The target is a DUF2284 domain-containing protein from Bacillota, possibly a single domain of it: MNGKELIKLALDLGFADAAVIHTEDLVFVPNFRALCEENLCGKYGVNYACPPDCGTVAQMREKVLHWRQALVLQTMWDIDDPLDQAQIKPVKSQHNQLTRQLIDKAGEPGLMIGASGCSLCNPCAVTEEQPCRFPKLQYSCMSAYCIFVKDMAERCHMDYDCAPGITAFFSMYCFDERTL

The starting design is a 65-residue minibinder: MPKKIEDMTDEELEEVFGKNPKMKRVIEVAKKHDIPLSHAIIQVLLDFQQHGGKDVLKEYFDYLR

The predicted pose of the binder on its target:
């Protein structure tokens, strides 16, 4: 599928917005890795898709830049407290499910970047010192790649600083557009 | 119109978000690593995932799977 077809598919699946940009236009902020390394989300060292097992900042950036295009995907939710994890977690899960459905329907190779780190297993196999059970389906969040989400949203003309009671989430599908 | 996070001073950001223990920790990490506070807070609010410890929504996620 080309970029225009992917945008139409995303809107048909229920994403609030979708846009295609070049992966080279993404801004990477290496110092954002500190948010993961201080274990602020709680997944440091207990998820293959998070640091340290996911790779260095440079390795993660190269994974994204392997692809030439990024489909940026947005959902918007009626959430009155974006710091309330009970409101946030179920909608992030729904966003990631829609992203997976899009990628499956696209039927082309690519990279999924989720609205959260990988949640295919609970707990992750790394906590049992076993290989990842689904290495081809594993996905990391934007912050694991150190992608500046604010800048990305602005380049896509997507509102990220929502009005009170509205919260936005983002994911990405990195791909190469077919030339023929 | 409510003031945008990117337009808030460091003092305003600390007053609004610093009462939340995780956001207080975000502010401390941002200062340590010379990340603008608004940038760190926005990144966390838009992309931050929570550790899956005792997950109050475990039954809900199991239903969705």
């Amino acid at each position: 599928m080309n970029g225009k077809e992917l945008i139409k598919l995303a809107l048909d699946l229920g994403f609030a917005d979708a846009a295609v940009i070049h992966t080279e236009d993404l801004v990477f902020v290496p110092n954002f890795r500190a948010l993961c390394e201080e274990n602020l989300c709680g997944k440091y060292g207990v998820n293959y898709a998070c640091p340290p097992d996911c790779g260095t900042v440079a390795q993660m950036r190269e994974k994204v830049l392997h692809w030439r295009q990024a489909l940026v995907l947005q959902t918007m939710w009626d959430i009155d407290d974006p710091l309330d994890q009970a409101q946030i977690k179920p909608v992030k899960s729904q966003h990631n499910q829609l992203t997976r459905q899009l990628i499956d329907k696209a039927g082309e190779p690519g990279l999924m970047i989720g609205a959260s780190g990988c949640s295919l297993c609970n707990p992750c196999a790394v906590t049992e010192e076993q290989p990842c059970r689904f290495p081809k389906l594993q996905y990391s969040c934007m912050s694991a790649y150190c992608i500046f989400v604010k800048d990305m949203a602005e380049r896509c003309h997507m509102d990220y600083d929502c009005a009170p009671g509205i919260t936005a989430f983002f994911s990405m599908y990195c791909f190469d557009e077919r030339t023929l | 119109m409510p003031k945008k996070i990117e337009d808030m001073t460091d003092e305003e950001l600390e007053e609004v978000f610093g009462k939340n223990p995780k956001m207080k920790r975000v502010i401390e990490v941002a200062k340590k690593h010379d990340i603008p506070l608004s940038h760190a807070i926005i990144q966390v609010l838009l992309d931050f995932q929570q550790h899956g410890g005792k997950d109050v929504l475990k039954e809900y996620f199991d239903y969705l799977r």

The binder meets the target mainly through helix 3, which lies against target Phe32, Ser143 and the loop and helix running from Ile147 to Lys150. Binder helix 2 and the following loop cover target Asn31 to Glu38, while binder Glu6 forms a salt bridge with target Lys150. All structures and binding outcomes here come from computation, not experiment. Each step modifies the working design, the best one so far, and is compared with it.

Step 1 combines H39A and K54L, and according to the prediction, the variant binds better than the starting design. In helix 3, Ala39 keeps the contact that His39 makes with target Phe148, so the imidazole ring appears unnecessary. In the loop after that helix, Lys54 has no stable partner, and Leu54 only grazes target Gln85. These small changes do not explain the gain, and neither replacement can be credited alone. Both enter the working design.

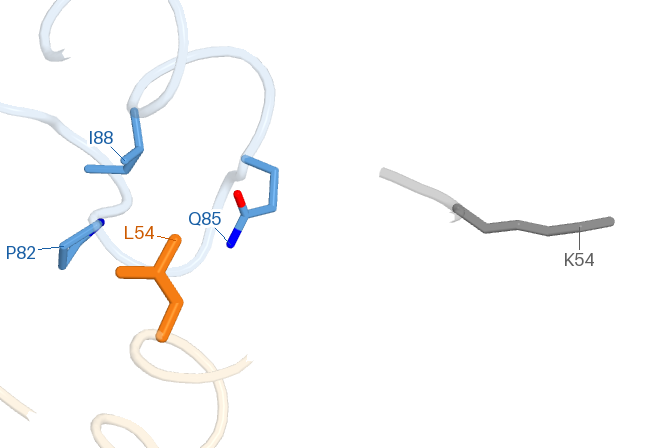
K54L near target Pro82, Gln85 and Ile88, with the old binder laid onto the new pose, the old side chain gray, the new one orange and target residues blue. Here and below, any dashes link polar atoms that lie close in one sampled model; the text counts only contacts that most of the models share.

In step 2, L46Q with F48Y probably impairs binding. Both positions lie in helix 3. Leu46 rests against target Val149, Lys150 and Tyr160, whereas Gln46 reaches only Val149. Tyr48 stays on target Leu40, as Phe48 does, and binder Asp47 loses its hydrogen bond to the backbone of target Ser143. A polar amide may suit the largely nonpolar surroundings of position 46 poorly, although the two effects cannot be separated. The pair is discarded.

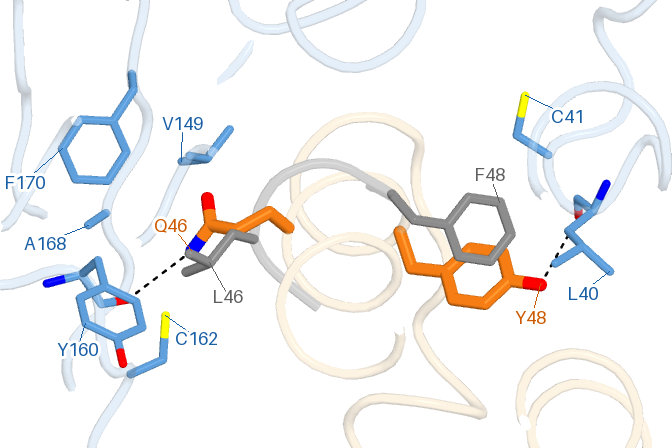
L46Q and F48Y among target Leu40, Cys41, Val149 and Tyr160.

Step 3 modifies the binder through I35V and F48Y, and its predicted affinity falls. Val35, in the loop between helices 2 and 3, still contacts target Asn31 and Phe32, but with one carbon fewer than isoleucine it may fit less snugly. Tyr48 adds a hydrogen bond to the backbone of target Leu40, while binder Glu6 loses one to target Tyr160. F48Y is common to this setback and the previous one, but neither isolates it. The working design is unchanged.

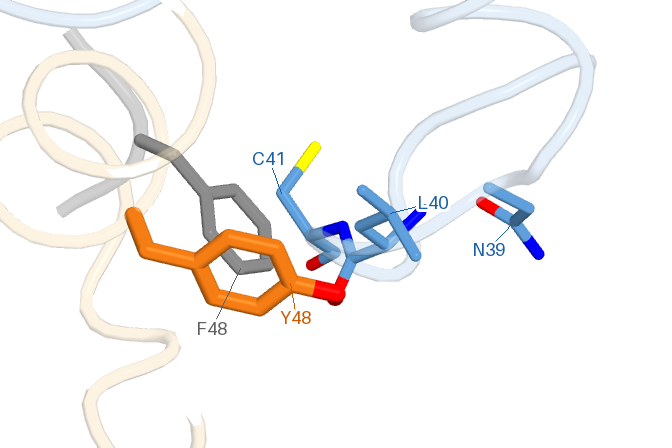
F48Y beside target Asn39, Leu40 and Cys41.

In step 4, the binder bearing P2K is predicted to hold the target about as well as the working design. Neither proline nor lysine makes a lasting target contact from this N-terminal loop, so the added positive charge has no evident partner. Pro2 is retained.

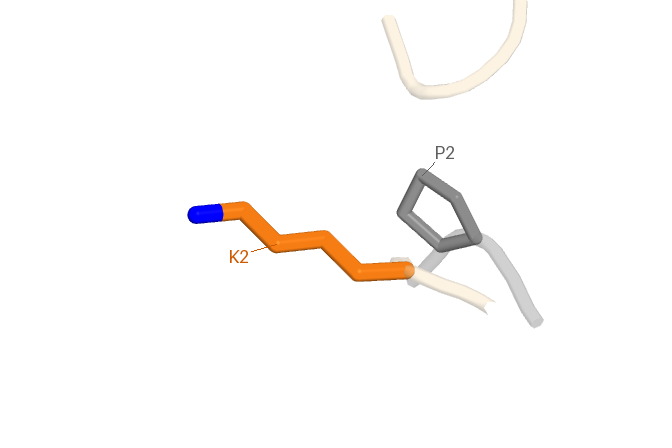
P2K, with the old binder laid onto the new pose and no target residue near enough to draw.

For the variant of step 5, E6Q with I35Y, the modelled interface binds far worse. The complex cannot be modelled reliably, so the new contacts are unknown. Glutamine lacks the charge with which binder Glu6 pairs with target Lys150, and tyrosine is much bulkier than the isoleucine lying against target Asn31 and Phe32. Either change could be responsible, and both are dropped.

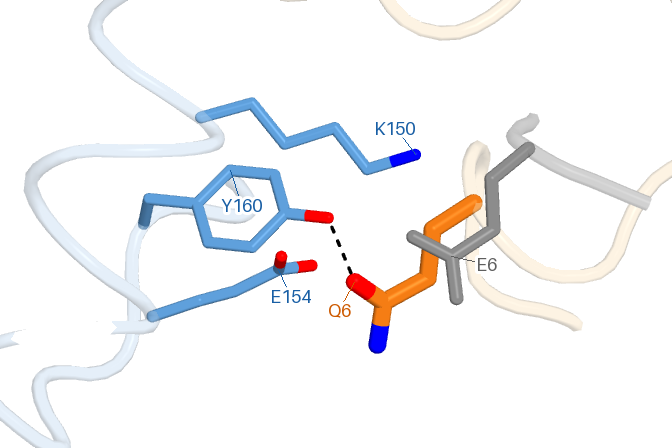
E6Q with target Lys150, Glu154 and Tyr160.

Step 6 introduces H51Q and L54P, and the prediction shows essentially no change in binding. At the end of helix 3, Gln51 takes over the contact of His51 with target Cys41. Pro54 brushes target Leu83 where Leu54 brushes Gln85. The leucine side chain therefore seems to contribute little by direct contact. Neither replacement is adopted.

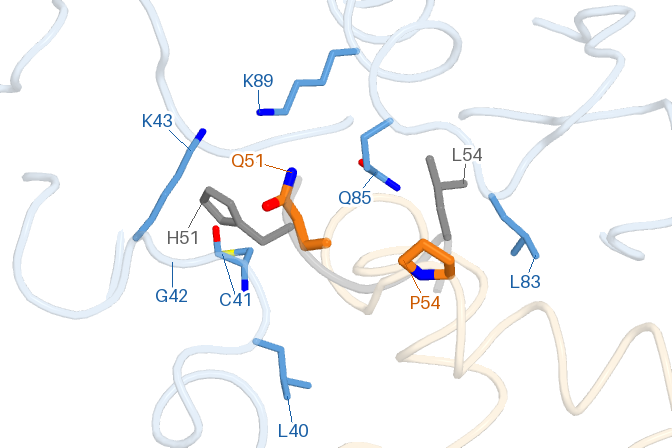
H51Q and L54P near target Cys41, Leu83 and Gln85.

In step 7, H33Y with F61V probably makes little difference to binding. Tyr33, in helix 2, preserves the contacts of His33 with target Asn31 and Ala34. Its hydrogen bond to Asn31 comes from the binder backbone and so needs no particular side chain. In helix 4, the smaller Val61 keeps target Leu83 but gives up Pro82. The working design stays as it is.

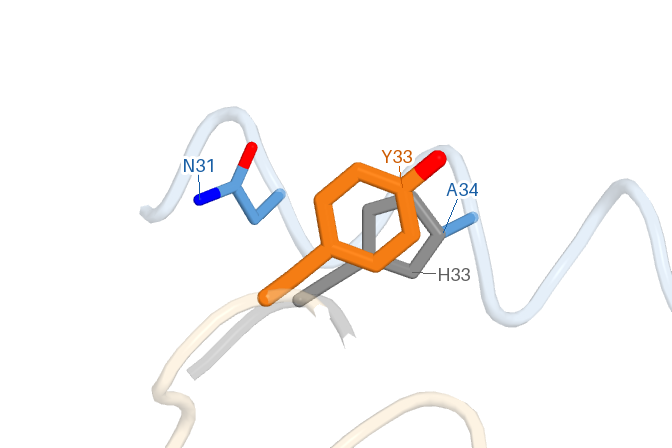
H33Y against target Asn31 and Ala34.

With V29N and Y60V in step 8, the computed affinity falls sharply. Val29, in helix 2, sits against target Ala34 and Glu38. Asn29 hydrogen-bonds to Glu38 but leaves Ala34, and nearby binder Val26 loses target Leu40. In helix 4, Val60 lacks even the faint contact of Tyr60 with target Asp161 and Cys162. The new hydrogen bond may be a poor exchange for nonpolar packing, but removing the tyrosine ring could also disturb the binder's own fold. Both replacements are rejected.

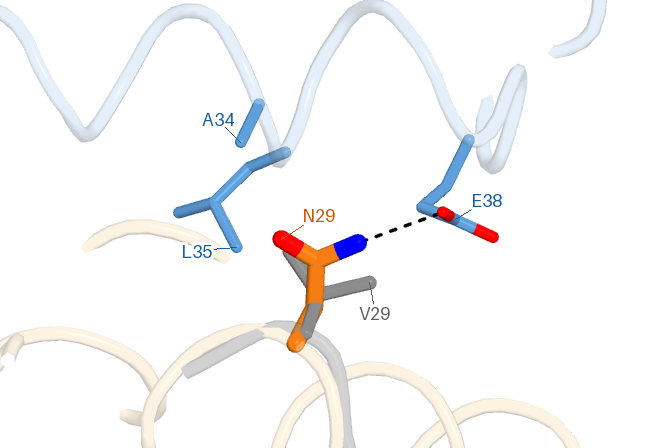
V29N facing target Ala34, Leu35 and Glu38.

The binder bearing F48E, in step 9, is expected to bind about as well as the working design. Phe48 lies on target Leu40, whereas Glu48 makes only marginal contact with Leu40 and Cys41. Binder Lys22 moves onto Leu40 as Val26 leaves it. An aromatic ring is apparently not essential at position 48, and the contacts do not explain why glutamate is tolerated when both tyrosine-containing variants fare worse. Phe48 remains.

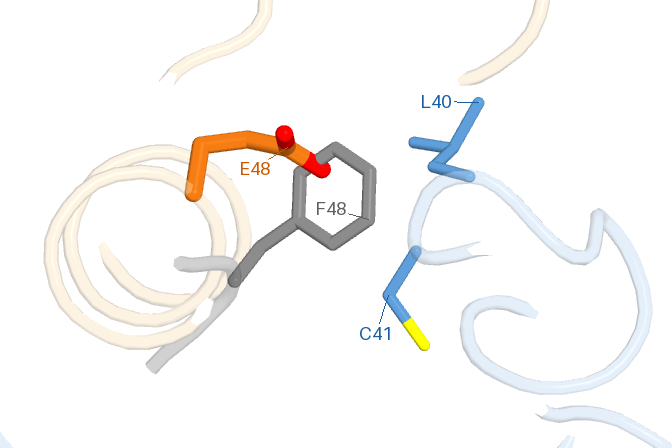
F48E next to target Leu40 and Cys41.

For the I35W variant of step 10, predicted binding is far worse. Trp35 keeps target Asn31 and Phe32 and also reaches Leu35, but binder His33 loses both its backbone hydrogen bond to Asn31 and its contact with Ala34. The large indole seems to displace the end of helix 2 from the target. Together with the valine and tyrosine variants, each of which carries a second replacement, this suggests a space closely matched to isoleucine. Ile35 is kept.

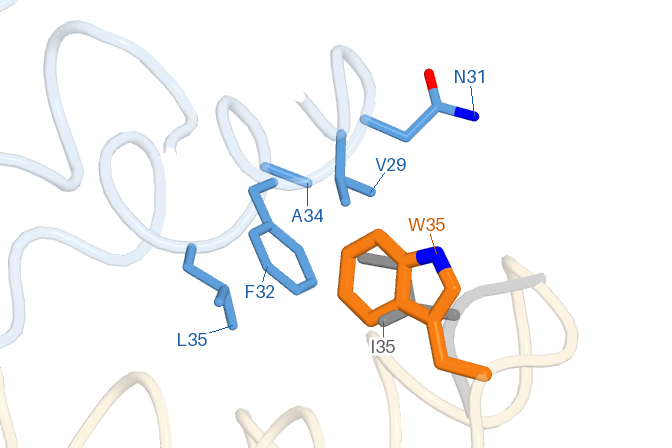
I35W among target Asn31, Phe32, Ala34 and Leu35.

Step 11 tests Q43N, and according to the prediction, the variant binds far worse than the working design. From helix 3, Gln43 rests on target Phe32 and Val149 and hydrogen-bonds to Ser143 and to the backbone of Ile147 and Val149. Asn43 retains only the Phe32 contact and the bond to Val149, and binder Asp47 also loses its bond to the Ser143 backbone. Asparagine offers the same amide on a chain one methylene shorter, which is probably too short to reach all these partners. It is not carried forward.

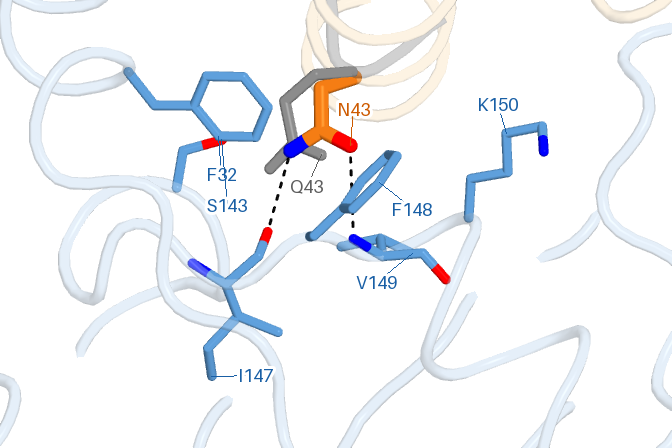
Q43N with target Phe32, Ser143, Ile147 and Val149.

In step 12, F61L probably leaves binding much as it is. Phe61 covers target Pro82 and Leu83, while Leu61 has no persistent target contact. As with valine in step 7, losing the ring carries no clear cost, which suggests that this helix 4 contact is peripheral. The working design keeps Phe61.

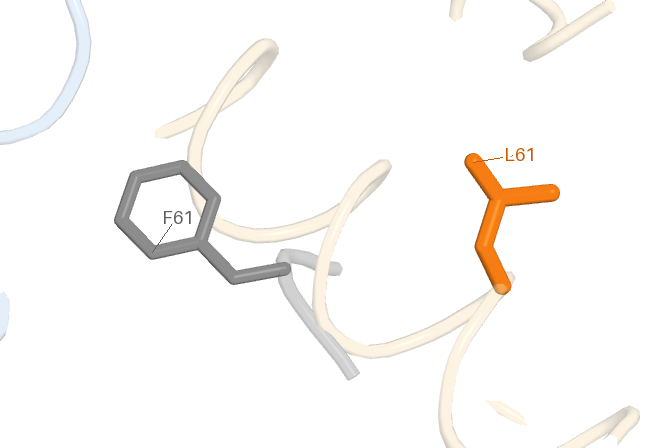
F61L, with the old binder laid onto the new pose and no target residue in drawing range.

Step 13 alters helix 3 through Q43E and Q49K, and the predicted affinity falls. Glu43 stays on target Phe32 but makes none of the hydrogen bonds of Gln43. Its length is the same, but a carboxylate cannot donate a hydrogen bond to a backbone carbonyl as an amide can. Where Gln49 only skims target Gln85, Lys49 contacts Cys162 and Thr167 and bonds to the backbone of Ile166. Binder Glu6 also loses its salt bridge to target Lys150. In light of step 11, position 43 is the likelier cause, though it is not isolated here. The pair is set aside.

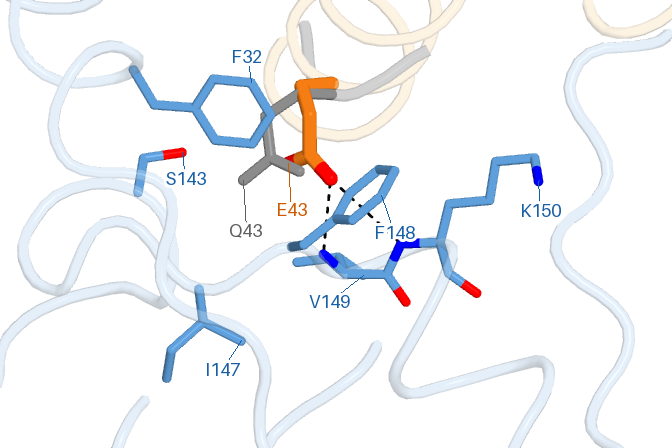
Q43E with target Phe32, Ser143, Ile147 and Val149.

In step 14, the binder bearing A39F is modelled to bind about as well as the working design. Phe39 keeps the contact of Ala39 with target Phe148 and adds Phe32. Aromatic partners would seem to suit a phenyl ring, yet the extra contact brings no clear benefit, so the position appears to accept both small and large nonpolar residues. Ala39 stays.

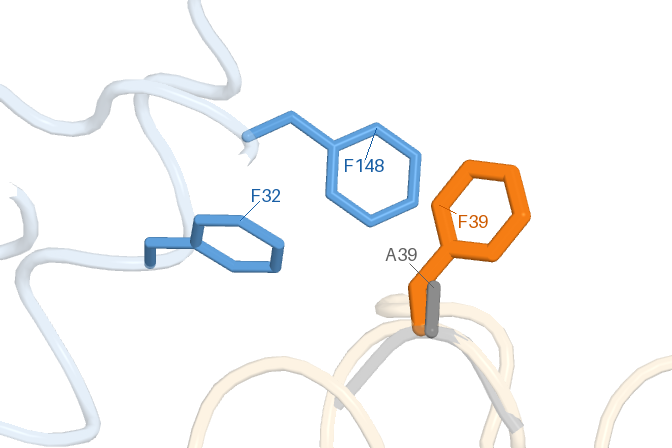
A39F beside target Phe32 and Phe148.

For the L57P variant of step 15, the interface is predicted to bind better. In the loop between helices 3 and 4, Leu57 lies against target Leu83, which Pro57 hardly reaches. Binder Val56 now contacts Leu83 while Lys58 leaves it, and binder Ala39 gains target Phe32. Proline restricts the backbone and may settle the loop in a favorable shape, since its own contacts do not account for the improvement. L57P joins the working design.

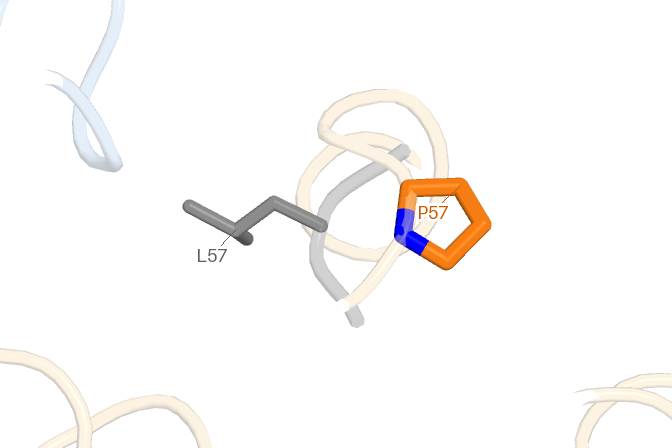
L57P, with the old binder laid onto the new pose and no target residue close enough to appear.

Step 16 makes D47E, and by the prediction, the variant binds much like the working design. Like Asp47 in helix 3, Glu47 hydrogen-bonds to target Ser143, including its backbone, and contacts Val149. The longer chain also lies against Met142. Either length evidently places a carboxylate within reach of the serine. Asp47 is retained.

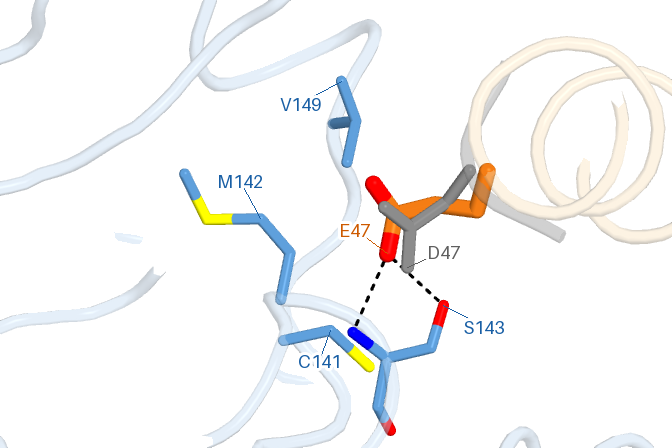
D47E near target Met142, Ser143 and Val149.

Step 17 applies P2K to the design that now contains Pro57, and it probably makes no real difference to binding. As in step 4, neither residue engages the target consistently, and the replacement is not kept.

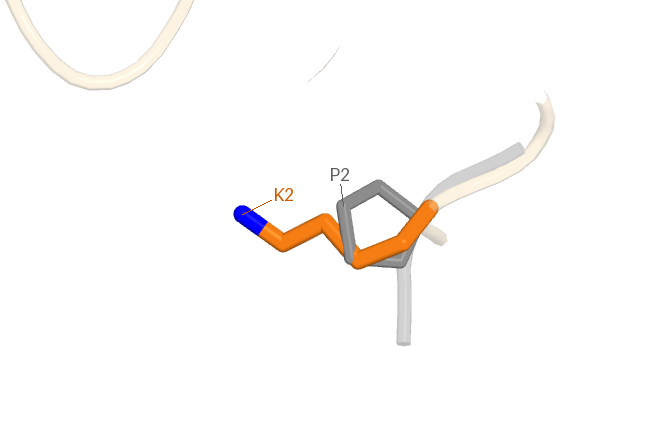
P2K, with no target residue near enough to show.

The best design overall is that of step 15, which carries H39A, K54L and L57P and is predicted to bind far better than the starting design, with a confidently modelled interface: MPKKIEDMTDEELEEVFGKNPKMKRVIEVAKKHDIPLSAAIIQVLLDFQQHGGLDVPKEYFDYLR

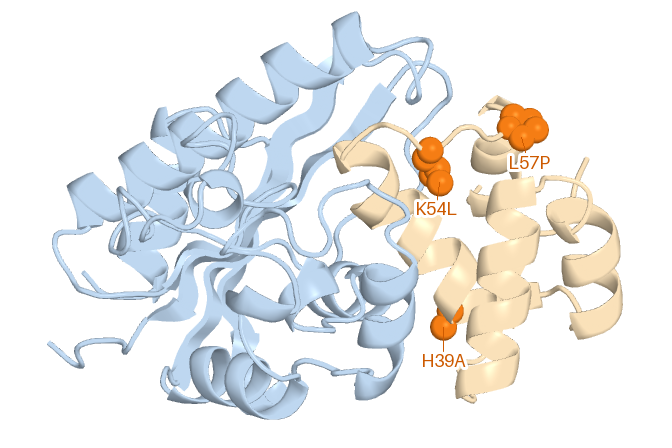
The whole final complex, with the target pale blue, the binder pale orange and the side chains that differ from the start as orange spheres.

The predictions favor a binder that preserves two features above all. Position 43 needs an amide with the reach of glutamine, to bond with target Ser143 and the backbone of Ile147 and Val149. Position 35 needs a medium-sized aliphatic side chain, isoleucine among those tried, against target Asn31 and Phe32. Next to Gln43, either aspartate or glutamate at position 47 serves target Ser143. Paired replacements give weaker support for Leu46 on target Val149 and Tyr160, Val29 on target Ala34, Glu6 opposite target Lys150, and Tyr60 in helix 4.

The modelled gains come with proline at loop position 57 and with Ala39 and Leu54 together, while positions 2, 33, 51 and 61 tolerate the replacements tried. The predictions argue against large aromatics at position 35, a shorter or acidic residue at 43 and, less firmly, tyrosine at 48 or polar residues at 29 and 46. They also give no reason to pursue an added contact at the expense of the existing hydrogen bonds to target Asn31, Ser143 and Ile147.